The target is a DUF6318 domain-containing protein from Mumia.

Target sequence: MTRVGTALAAAVALLSVGACTGEEPAGGDPTTSAPSPRATPSPTPTPAAPTIPPEATEHSADGAAAFVKYYYSAMRYSAMTGDGAILLAASTEECDTCAAMAAYDTKLHKAGGGYEDLPWSPTVTTSQAERDYFVVTTAVTTTPYRYKRRADSPWIEVSPKKRMHLFRVRDTSEGWKVIHLTEQARVPK

Starting minibinder sequence: MTYDELVDEGLEVAKEAYANGITEMDDIKGEVKKFLRKNADDEEEAKKVLKDVEIAHYFYRIQ

The two are predicted to dock like this:
């Protein structure tokens, strides 16, 4: 017989129980405190060059989605280093946005600018085959970050926000490539 | 206006046009050209500014 009474009693510690309910809400919610002065950020180390994960080698909706997640790492590497070669190798010439990002990152670094970080956190929302490519949509956020466009420019502070992106990617003989990248102007399906 | 001021203000013109529903890049560039005709003294400078604005606006759209 047990009663588990085990649990006894002592219960105050009960919380366990289940719904210890009381919890706690810790207040509620995310810290919505007033903005405090930001500490001076430490420089983020230069990232390692990203590599394409094994999952991105499949000719499938899942492979396309994995490649798009990798592409965000290529975008971050380009922004952090000013070296857009990995980004361009994952892109086709018909992708105007892809070319512009690489050119922007190179120009910013040559002007003595830079990013403290570019912390993309993408979630793939859809990945669908079409005739000649896959369409991959993402919901993406960042933590706060800042960058400057030239050595003598003020820092530009970027607040966290949610963005929706649309990629068209093609599986070529040289691997996946982004052929088109844009913001989704409407709510994703 | 300095070169950098032209780029910064040109990018604001592009952002406002985009917010107002002008989405084609050639049309965005048309709005920026109108600003540059009024504010840039040198046509070659205006061409360089326009290219820098175009590049920055592509990045803006996804940032």
């Amino acid at each position: 017989m047990t009663r588990v009474g085990t649990a006894l009693a002592a219960a105050v510690a009960l919380l366990s129980v289940g719904a210890c309910t009381g919890e706690e809400p810790a207040g509620g919610d995310p810290t919505t405190s007033a903005p405090s002065p930001r500490a001076t950020p430490s420089p983020t180390p230069t990232p390692a060059a990203p590599t394409i994960p094994p999952e991105a080698t499949e000719h499938s909706a899942d492979g396309a989605a994995a490649f798009v997640k990798y592409y965000y790492s290529a975008m971050r590497y380009s922004a952090m280093t000013g070296d857009g070669a990995i980004l361009l190798a994952a892109s086709t010439e018909e992708c105007d946005t892809c070319a512009a990002m690489a050119a922007y990152d190179t120009k910013l670094h040559k002007a003595g600018g830079g990013y403290e970080d570019l912390p993309w956190s993408p979630t793939v929302t859809t990945s669908q085959a079409e005739r000649d490519y896959f369409v991959v949509t993402t919901a993406v956020t960042t933590t706060p970050y800042r960058y400057k466009r030239r050595a003598d420019s003020p820092w530009i502070e970027v607040s966290p926000k949610k963005r929706m992106h649309l990629f068209r990617v093609r599986d070529t003989s040289e691997g996946w490539k982004v052929i088109h990248l844009t913001e989704q102007a409407r709510v994703p399906k | 206006m300095t070169y950098d001021e032209l780029v910064d203000e040109g990018l604001e013109v592009a952002k406002e046009a985009y917010a107002n529903g002008i989405t084609e890049m050639d049309d965005i560039k048309g709005e920026v050209k109108k600003f540059l005709r009024k504010n840039a003294d040198d046509e070659e400078e205006a061409k360089k500014v326009l290219k820098d604005v175009e590049i920055a606006h592509y990045f803006y759209r996804i940032q």

All structures and outcomes described here come from computation, and none from measurement.

Carrying the replacement Ile62 to Arg, the binder probably binds far more weakly than the starting design. Ile62, in the binder's third helix, packs against target Thr97, Met101, His165, Leu181 and Thr182 and makes a backbone hydrogen bond to His165. The arginine variant has no reliable placement, suggesting that this partly nonpolar site accommodates a long, charged side chain poorly.

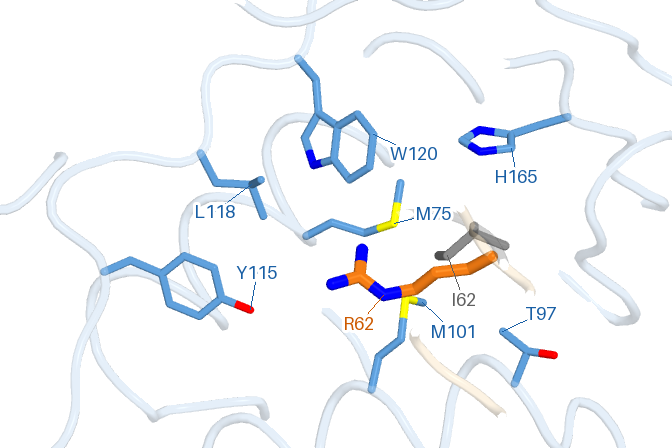
Ile62 to Arg on the earlier pose near target Thr97, Met101 and His165, with the old side chain gray, the new orange and target residues blue. Here and below, any dashes link polar atoms that lie close in one sampled model; some don't hold up in repeat predictions, and the text doesn't count them.

With Val7 to Glu and Ile55 to Val, the predicted interface is better than the starting one. In the first helix, Val7 only grazes target Arg149, whereas Glu7 forms a salt bridge with target Lys107. Val55 keeps the packing on target Ala100 and Tyr104 and adds Ala103, while binder Gln63 gains a hydrogen bond to target Tyr115. The new charge pair may contribute, but neither replacement is tested alone. This variant becomes the working design.

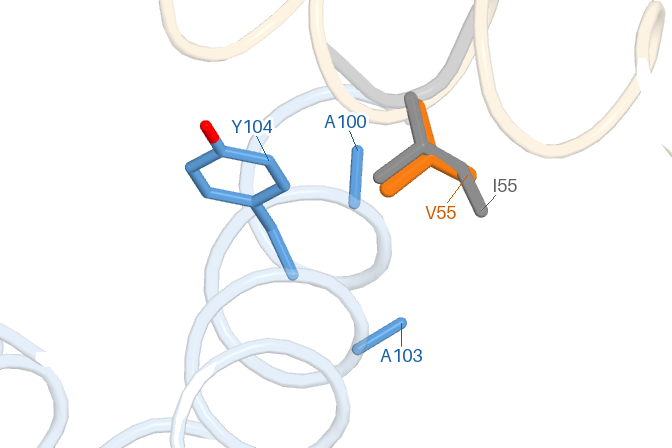
Ile55 to Val beside target Ala100, Ala103 and Tyr104.

For Phe59 to Tyr, predicted affinity improves, and the replacement is kept. Both rings, projecting from the third helix, lie against target Met101, Tyr104, Tyr115 and Leu118. Tyrosine also contacts and hydrogen-bonds to target Asp105, so its hydroxyl seems suited to a hydrophobic patch bordered by a carboxylate. Binder Tyr58 gains a hydrogen bond to target Asp96, while Val55 and Ile62 lose their packing on target Ala103 and Met101, respectively.

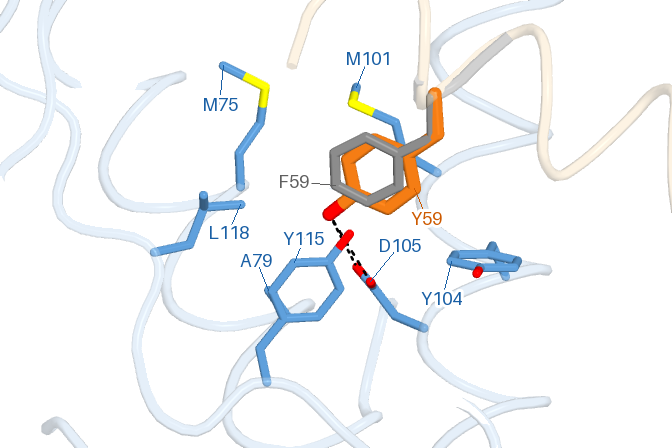
Phe59 to Tyr among target Met101, Tyr104, Asp105, Tyr115 and Leu118.

A variant carrying Glu9 to Phe and Arg61 to Asn is expected to bind far more weakly than the working design. Binder position 9 has no lasting target contact in either form, and position 61 only brushes the target around Arg163 and Glu183. Yet the binder shifts, and its Tyr58 loses contact with target Asp96 and Thr97. The replaced residues' own contacts do not explain the loss.

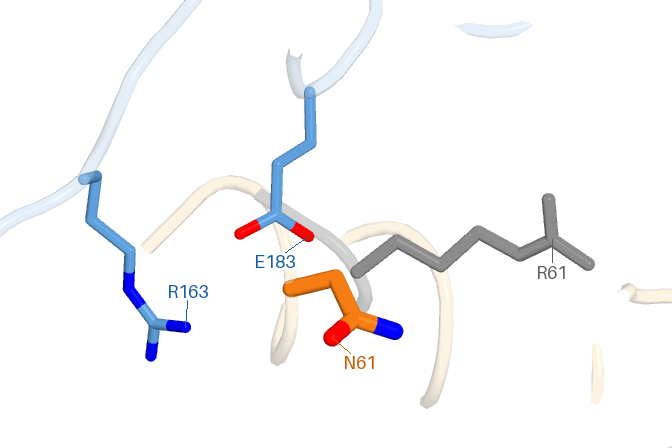
Arg61 to Asn near target Arg163 and Glu183.

The modelled interface for Val55 to Met is about as good as that of the working design, which keeps valine. Methionine preserves the packing against target Ala100 and Tyr104 and reaches Ala103 as well. This third-helix position appears to accept nonpolar side chains of different lengths without rewarding the extra contact.

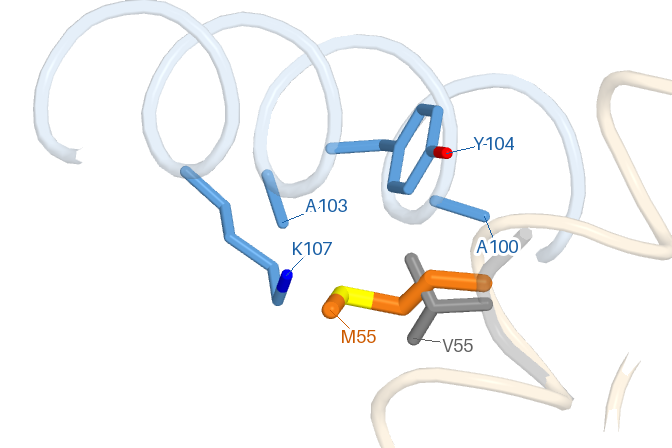
Val55 to Met beside target Ala100, Ala103, Tyr104 and Lys107.

For Arg61 to Gly, computed affinity falls far below that of the working design. Arginine makes only glancing contact with target Arg163 and Glu183; with glycine, the binder docks differently and this position skims target Val158 and Arg163. Lost contacts explain little. Glycine, like the asparagine tried earlier, is a poor helix former and may loosen the end of the third helix, which presents Tyr59 and Ile62 to the target.

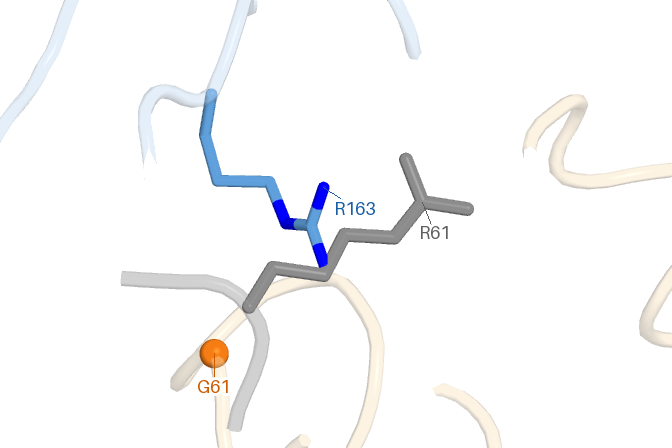
Arg61 to Gly near target Arg163, with the earlier binder superposed on the variant.

Carrying Asp4 to Lys and Glu7 to Lys, the binder is predicted to be far weaker than the working design. These first-helix acids form salt bridges with target Arg150 and Lys107, respectively, and the variant has no dependable bound arrangement. Reversing both charges plausibly turns attraction into repulsion, although the share of each is unknown.

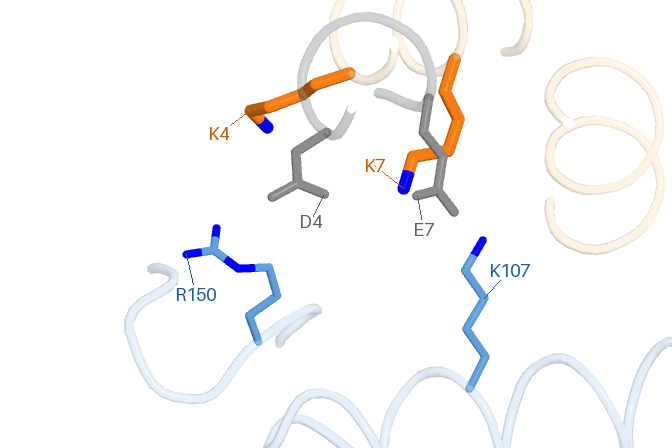
Asp4 to Lys and Glu7 to Lys with target Lys107 and Arg150.

With Glu9 to Asp, the computed interface roughly equals that of the working design, and Glu9 stays. Neither acid makes a persistent target contact from this first-helix position, so shortening the side chain while keeping its charge probably changes little.

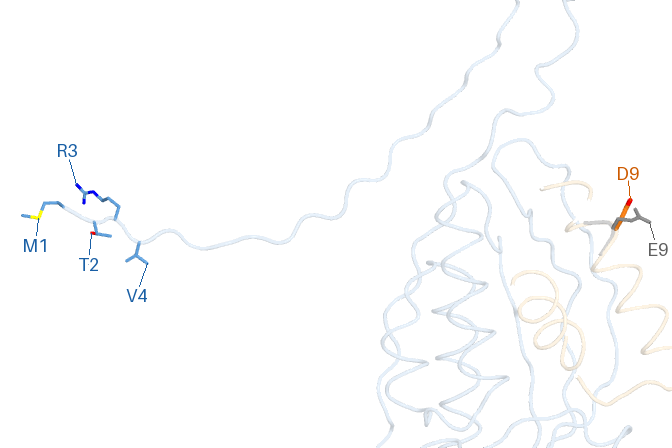
Glu9 to Asp, shown with target Met1, Thr2, Arg3 and Val4.

For Arg61 to Lys with Ile62 to Tyr, predicted affinity is greatly diminished. Lys61 packs against target Glu183 and makes a backbone hydrogen bond to Arg163. Tyr62 lies against target Trp120, His165 and Glu183 and bonds to the Glu183 backbone, but gives up isoleucine's contacts with Thr97, Leu181 and Thr182 and the backbone bond to His165. Binder Tyr58 also loses its bond to target Asp96. The ring may be too bulky for the original site, though an effect of lysine cannot be excluded.

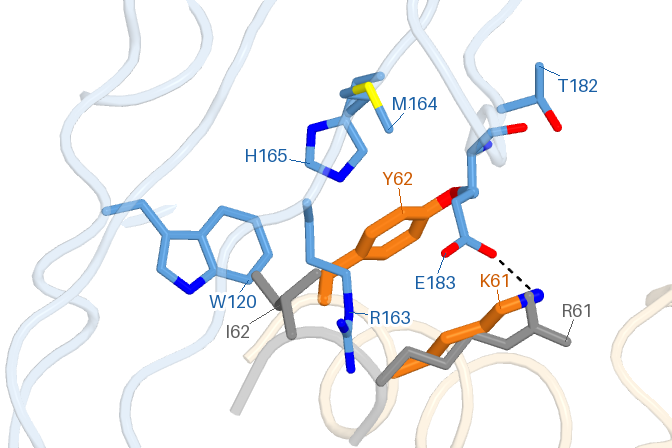
Arg61 to Lys and Ile62 to Tyr near target Trp120, Arg163, His165 and Glu183, with the earlier binder superposed.

Carrying Asp4 to Ser and Ala56 to Phe, the binder is expected to bind much like the working design, and neither replacement is kept. Ser4 forfeits the salt bridge to target Arg150, while Phe56 rests on target Tyr104 as alanine does. Binder Leu11 and Gln63 gain packing on target Arg149 and Trp120, respectively, and Tyr58 loses its bond to target Asp96. These changes may cancel, or each may matter little.

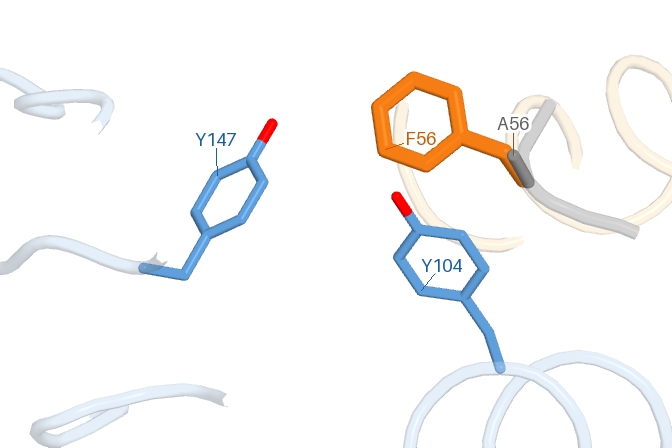
Ala56 to Phe beside target Tyr104 and Tyr147.

The predicted interface for Tyr59 to Asp with Ile62 to Ala is far worse than that of the working design, and the variant cannot be placed with confidence. Aspartate removes the binder's aromatic ring and would bring a like charge toward target Asp105; alanine would fill less of the site around target His165 and Leu181. Either change could account for the loss.

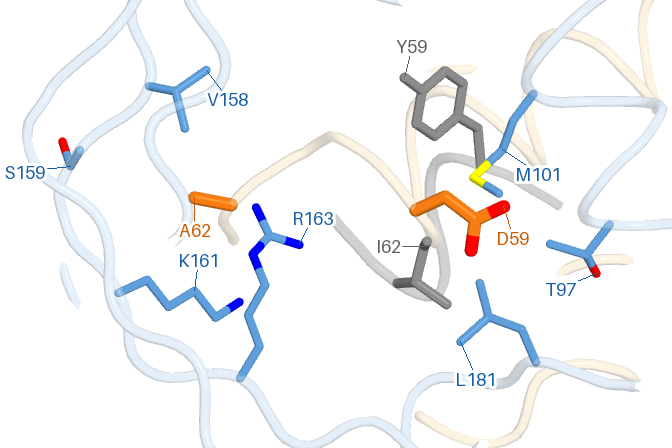
Tyr59 to Asp and Ile62 to Ala with target Thr97, Met101, Arg163 and Leu181.

For Tyr18 to Phe, predicted affinity is retained, and the working design stays unchanged. Removing this first-helix hydroxyl eliminates a hydrogen bond to target Glu183 and leaves only marginal contact. The bond appears dispensable, perhaps because water can satisfy the carboxylate equally well.

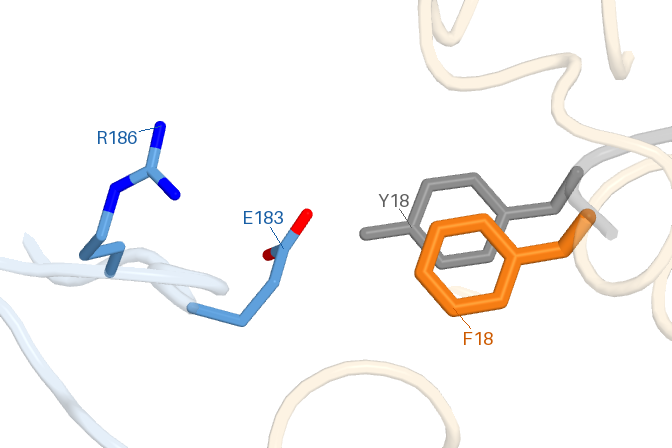
Tyr18 to Phe near target Glu183 and Arg186.

A variant carrying Asp52 to Pro and Ile62 to Val is predicted to bind far more weakly, with no well-defined position on the target. In the working design, Asp52 lies against target Lys107. Proline may distort the third helix, while valine, one carbon smaller than isoleucine, may underfill the site at target Thr97, His165 and Leu181. The two effects cannot be separated.

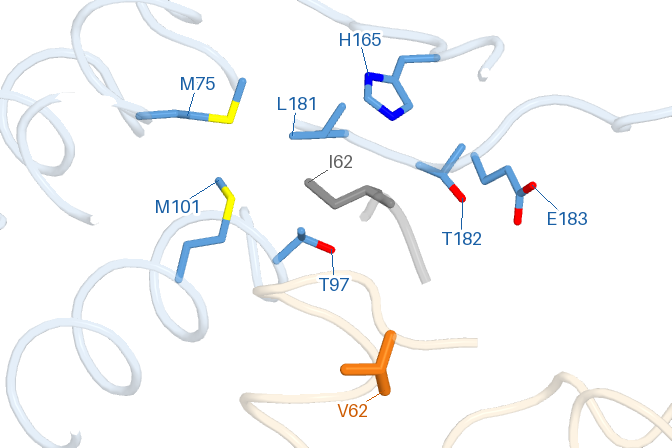
Ile62 to Val on the earlier pose, among target Thr97, His165, Leu181 and Thr182.

With Asp4 to Asn and Tyr58 to Arg, the modelled interface is better, and both replacements enter the working design. Asn4 still rests against target Arg150 but has no salt bridge. In the third helix, Arg58 exchanges tyrosine's hydrogen bond to target Asp96 for a salt bridge, keeping the packing on Asp96 and Ala100 but not Thr97. Charge pairing with Asp96 is a plausible source of the gain, though no variant isolates it.

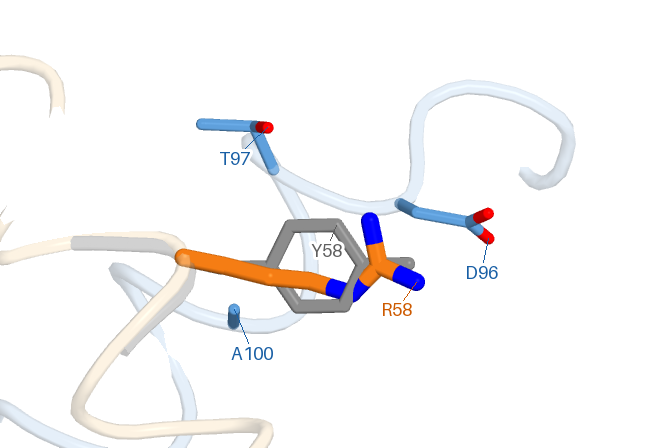
Tyr58 to Arg beside target Asp96, Thr97 and Ala100.

For Asp52 to Asn with Ile62 to Glu, computed affinity drops sharply, and the binder adopts another pose. Asn52 loses the salt bridge that Asp52 now makes with target Lys107. Glu62 leaves the isoleucine site and hydrogen-bonds to target Tyr104, Tyr115 and Tyr147. The cost of burying a carboxylate may drive this rearrangement, with the missing salt bridge possibly adding to the loss.

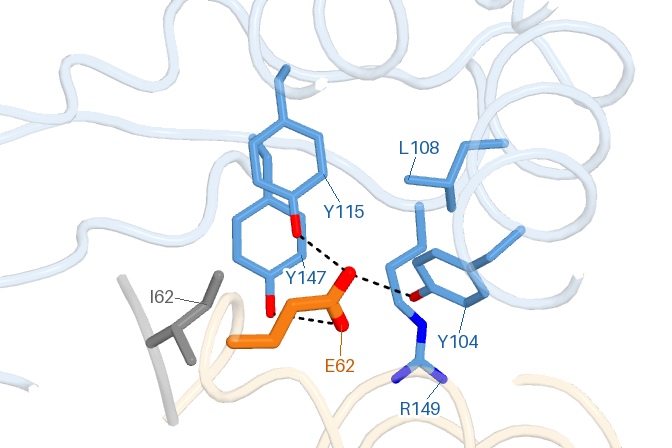
Ile62 to Glu near target Tyr104, Tyr115 and Tyr147, with the earlier binder superposed.

Carrying Tyr59 to Phe, the binder is predicted to be weaker than the working design. The ring still contacts target Met101, Tyr104, Tyr115 and Leu118 but no longer touches or bonds to Asp105, and added packing of binder Asp52 on target Lys107 does not compensate. This reversal agrees with the earlier gain and supports a role for the hydroxyl, so Tyr59 stays.

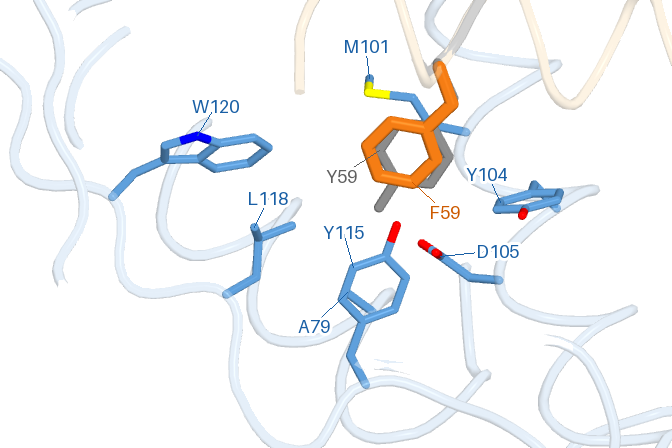
Tyr59 to Phe among target Met101, Tyr104, Asp105 and Tyr115.

The computed interface for Asn4 to His with Gln63 to Arg is far worse than that of the working design. His4 meets target Arg150 as asparagine does. At the binder's C terminus, Arg63 loses glutamine's hydrogen bonds to target Tyr115 and Tyr145. It instead packs against target Met101, Leu118 and Trp120, pairs with Asp105, and adds backbone-mediated bonds to Met75 and Lys161. Binder Tyr59 gains a bond to target Tyr115 but loses its packing on Leu118. Despite its new contacts, arginine may crowd the Tyr59 site, although it is not tested alone.

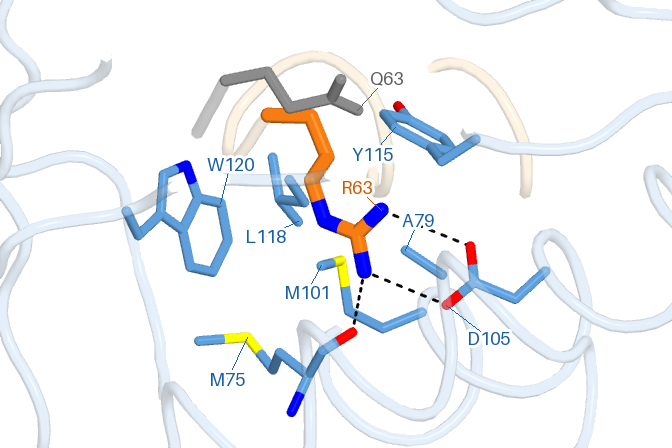
Gln63 to Arg among target Met75, Met101, Asp105, Leu118 and Trp120.

For Lys15 to Glu, expected affinity is about unchanged, and the replacement is not kept. Lys15, in the binder's first helix, sits near the like charge of target Arg149. Glutamate removes that apposition but scarcely reaches the arginine, suggesting that the repulsion costs little.

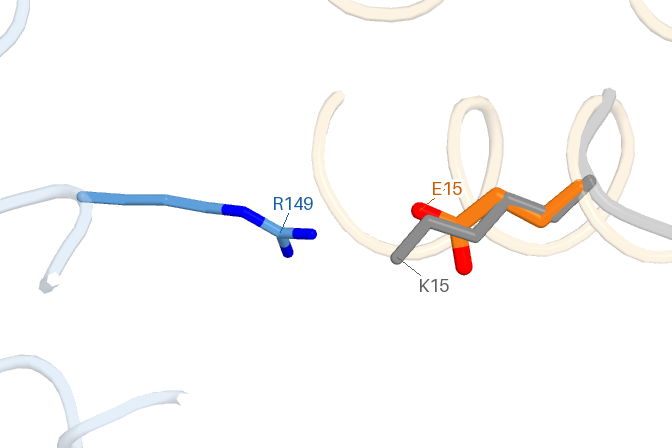
Lys15 to Glu near target Arg149.

The best design overall combines Asp4 to Asn, Val7 to Glu, Ile55 to Val, Tyr58 to Arg and Phe59 to Tyr. It is predicted to bind far better than the starting design, through a confidently modelled interface.

Final sequence: MTYNELEDEGLEVAKEAYANGITEMDDIKGEVKKFLRKNADDEEEAKKVLKDVEVAHRYYRIQ

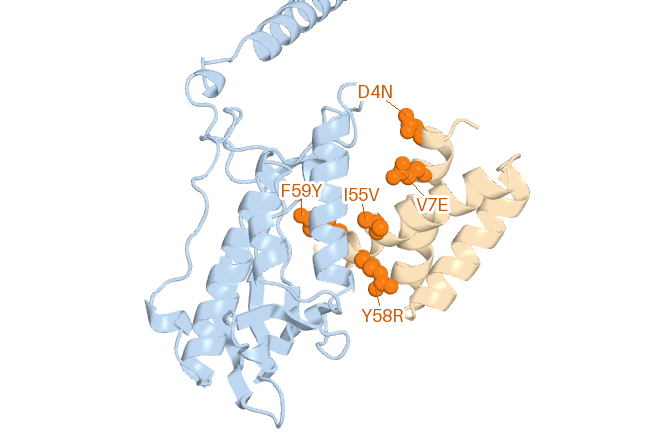
The final complex, with the target pale blue, the binder pale orange and side chains that differ from the start as orange spheres.

The predictions favor a binder that engages this target through the end of its third helix. Position 59 prefers tyrosine, which combines hydrophobic packing with a hydrogen bond to target Asp105. Position 62 does best with isoleucine against target Thr97, His165, Leu181 and Thr182: every variant replacing it fares far worse, although only arginine is tested alone. Around these, the favored binder has Arg58 paired with target Asp96, nonpolar residues at 55 and 56 against target Tyr104, and Gln63 bonded to target Tyr115 and Tyr145.

Acids at binder positions 7, 8, 12 and 52 complement target Lys107, Arg149 and Arg150, whereas the charge at binder position 4 and the hydroxyl at 18 appear optional. The predictions argue against paired lysines at binder positions 4 and 7, charged residues at 59 or 62, and poor helix formers in the third helix, even where the side chain hardly meets the target.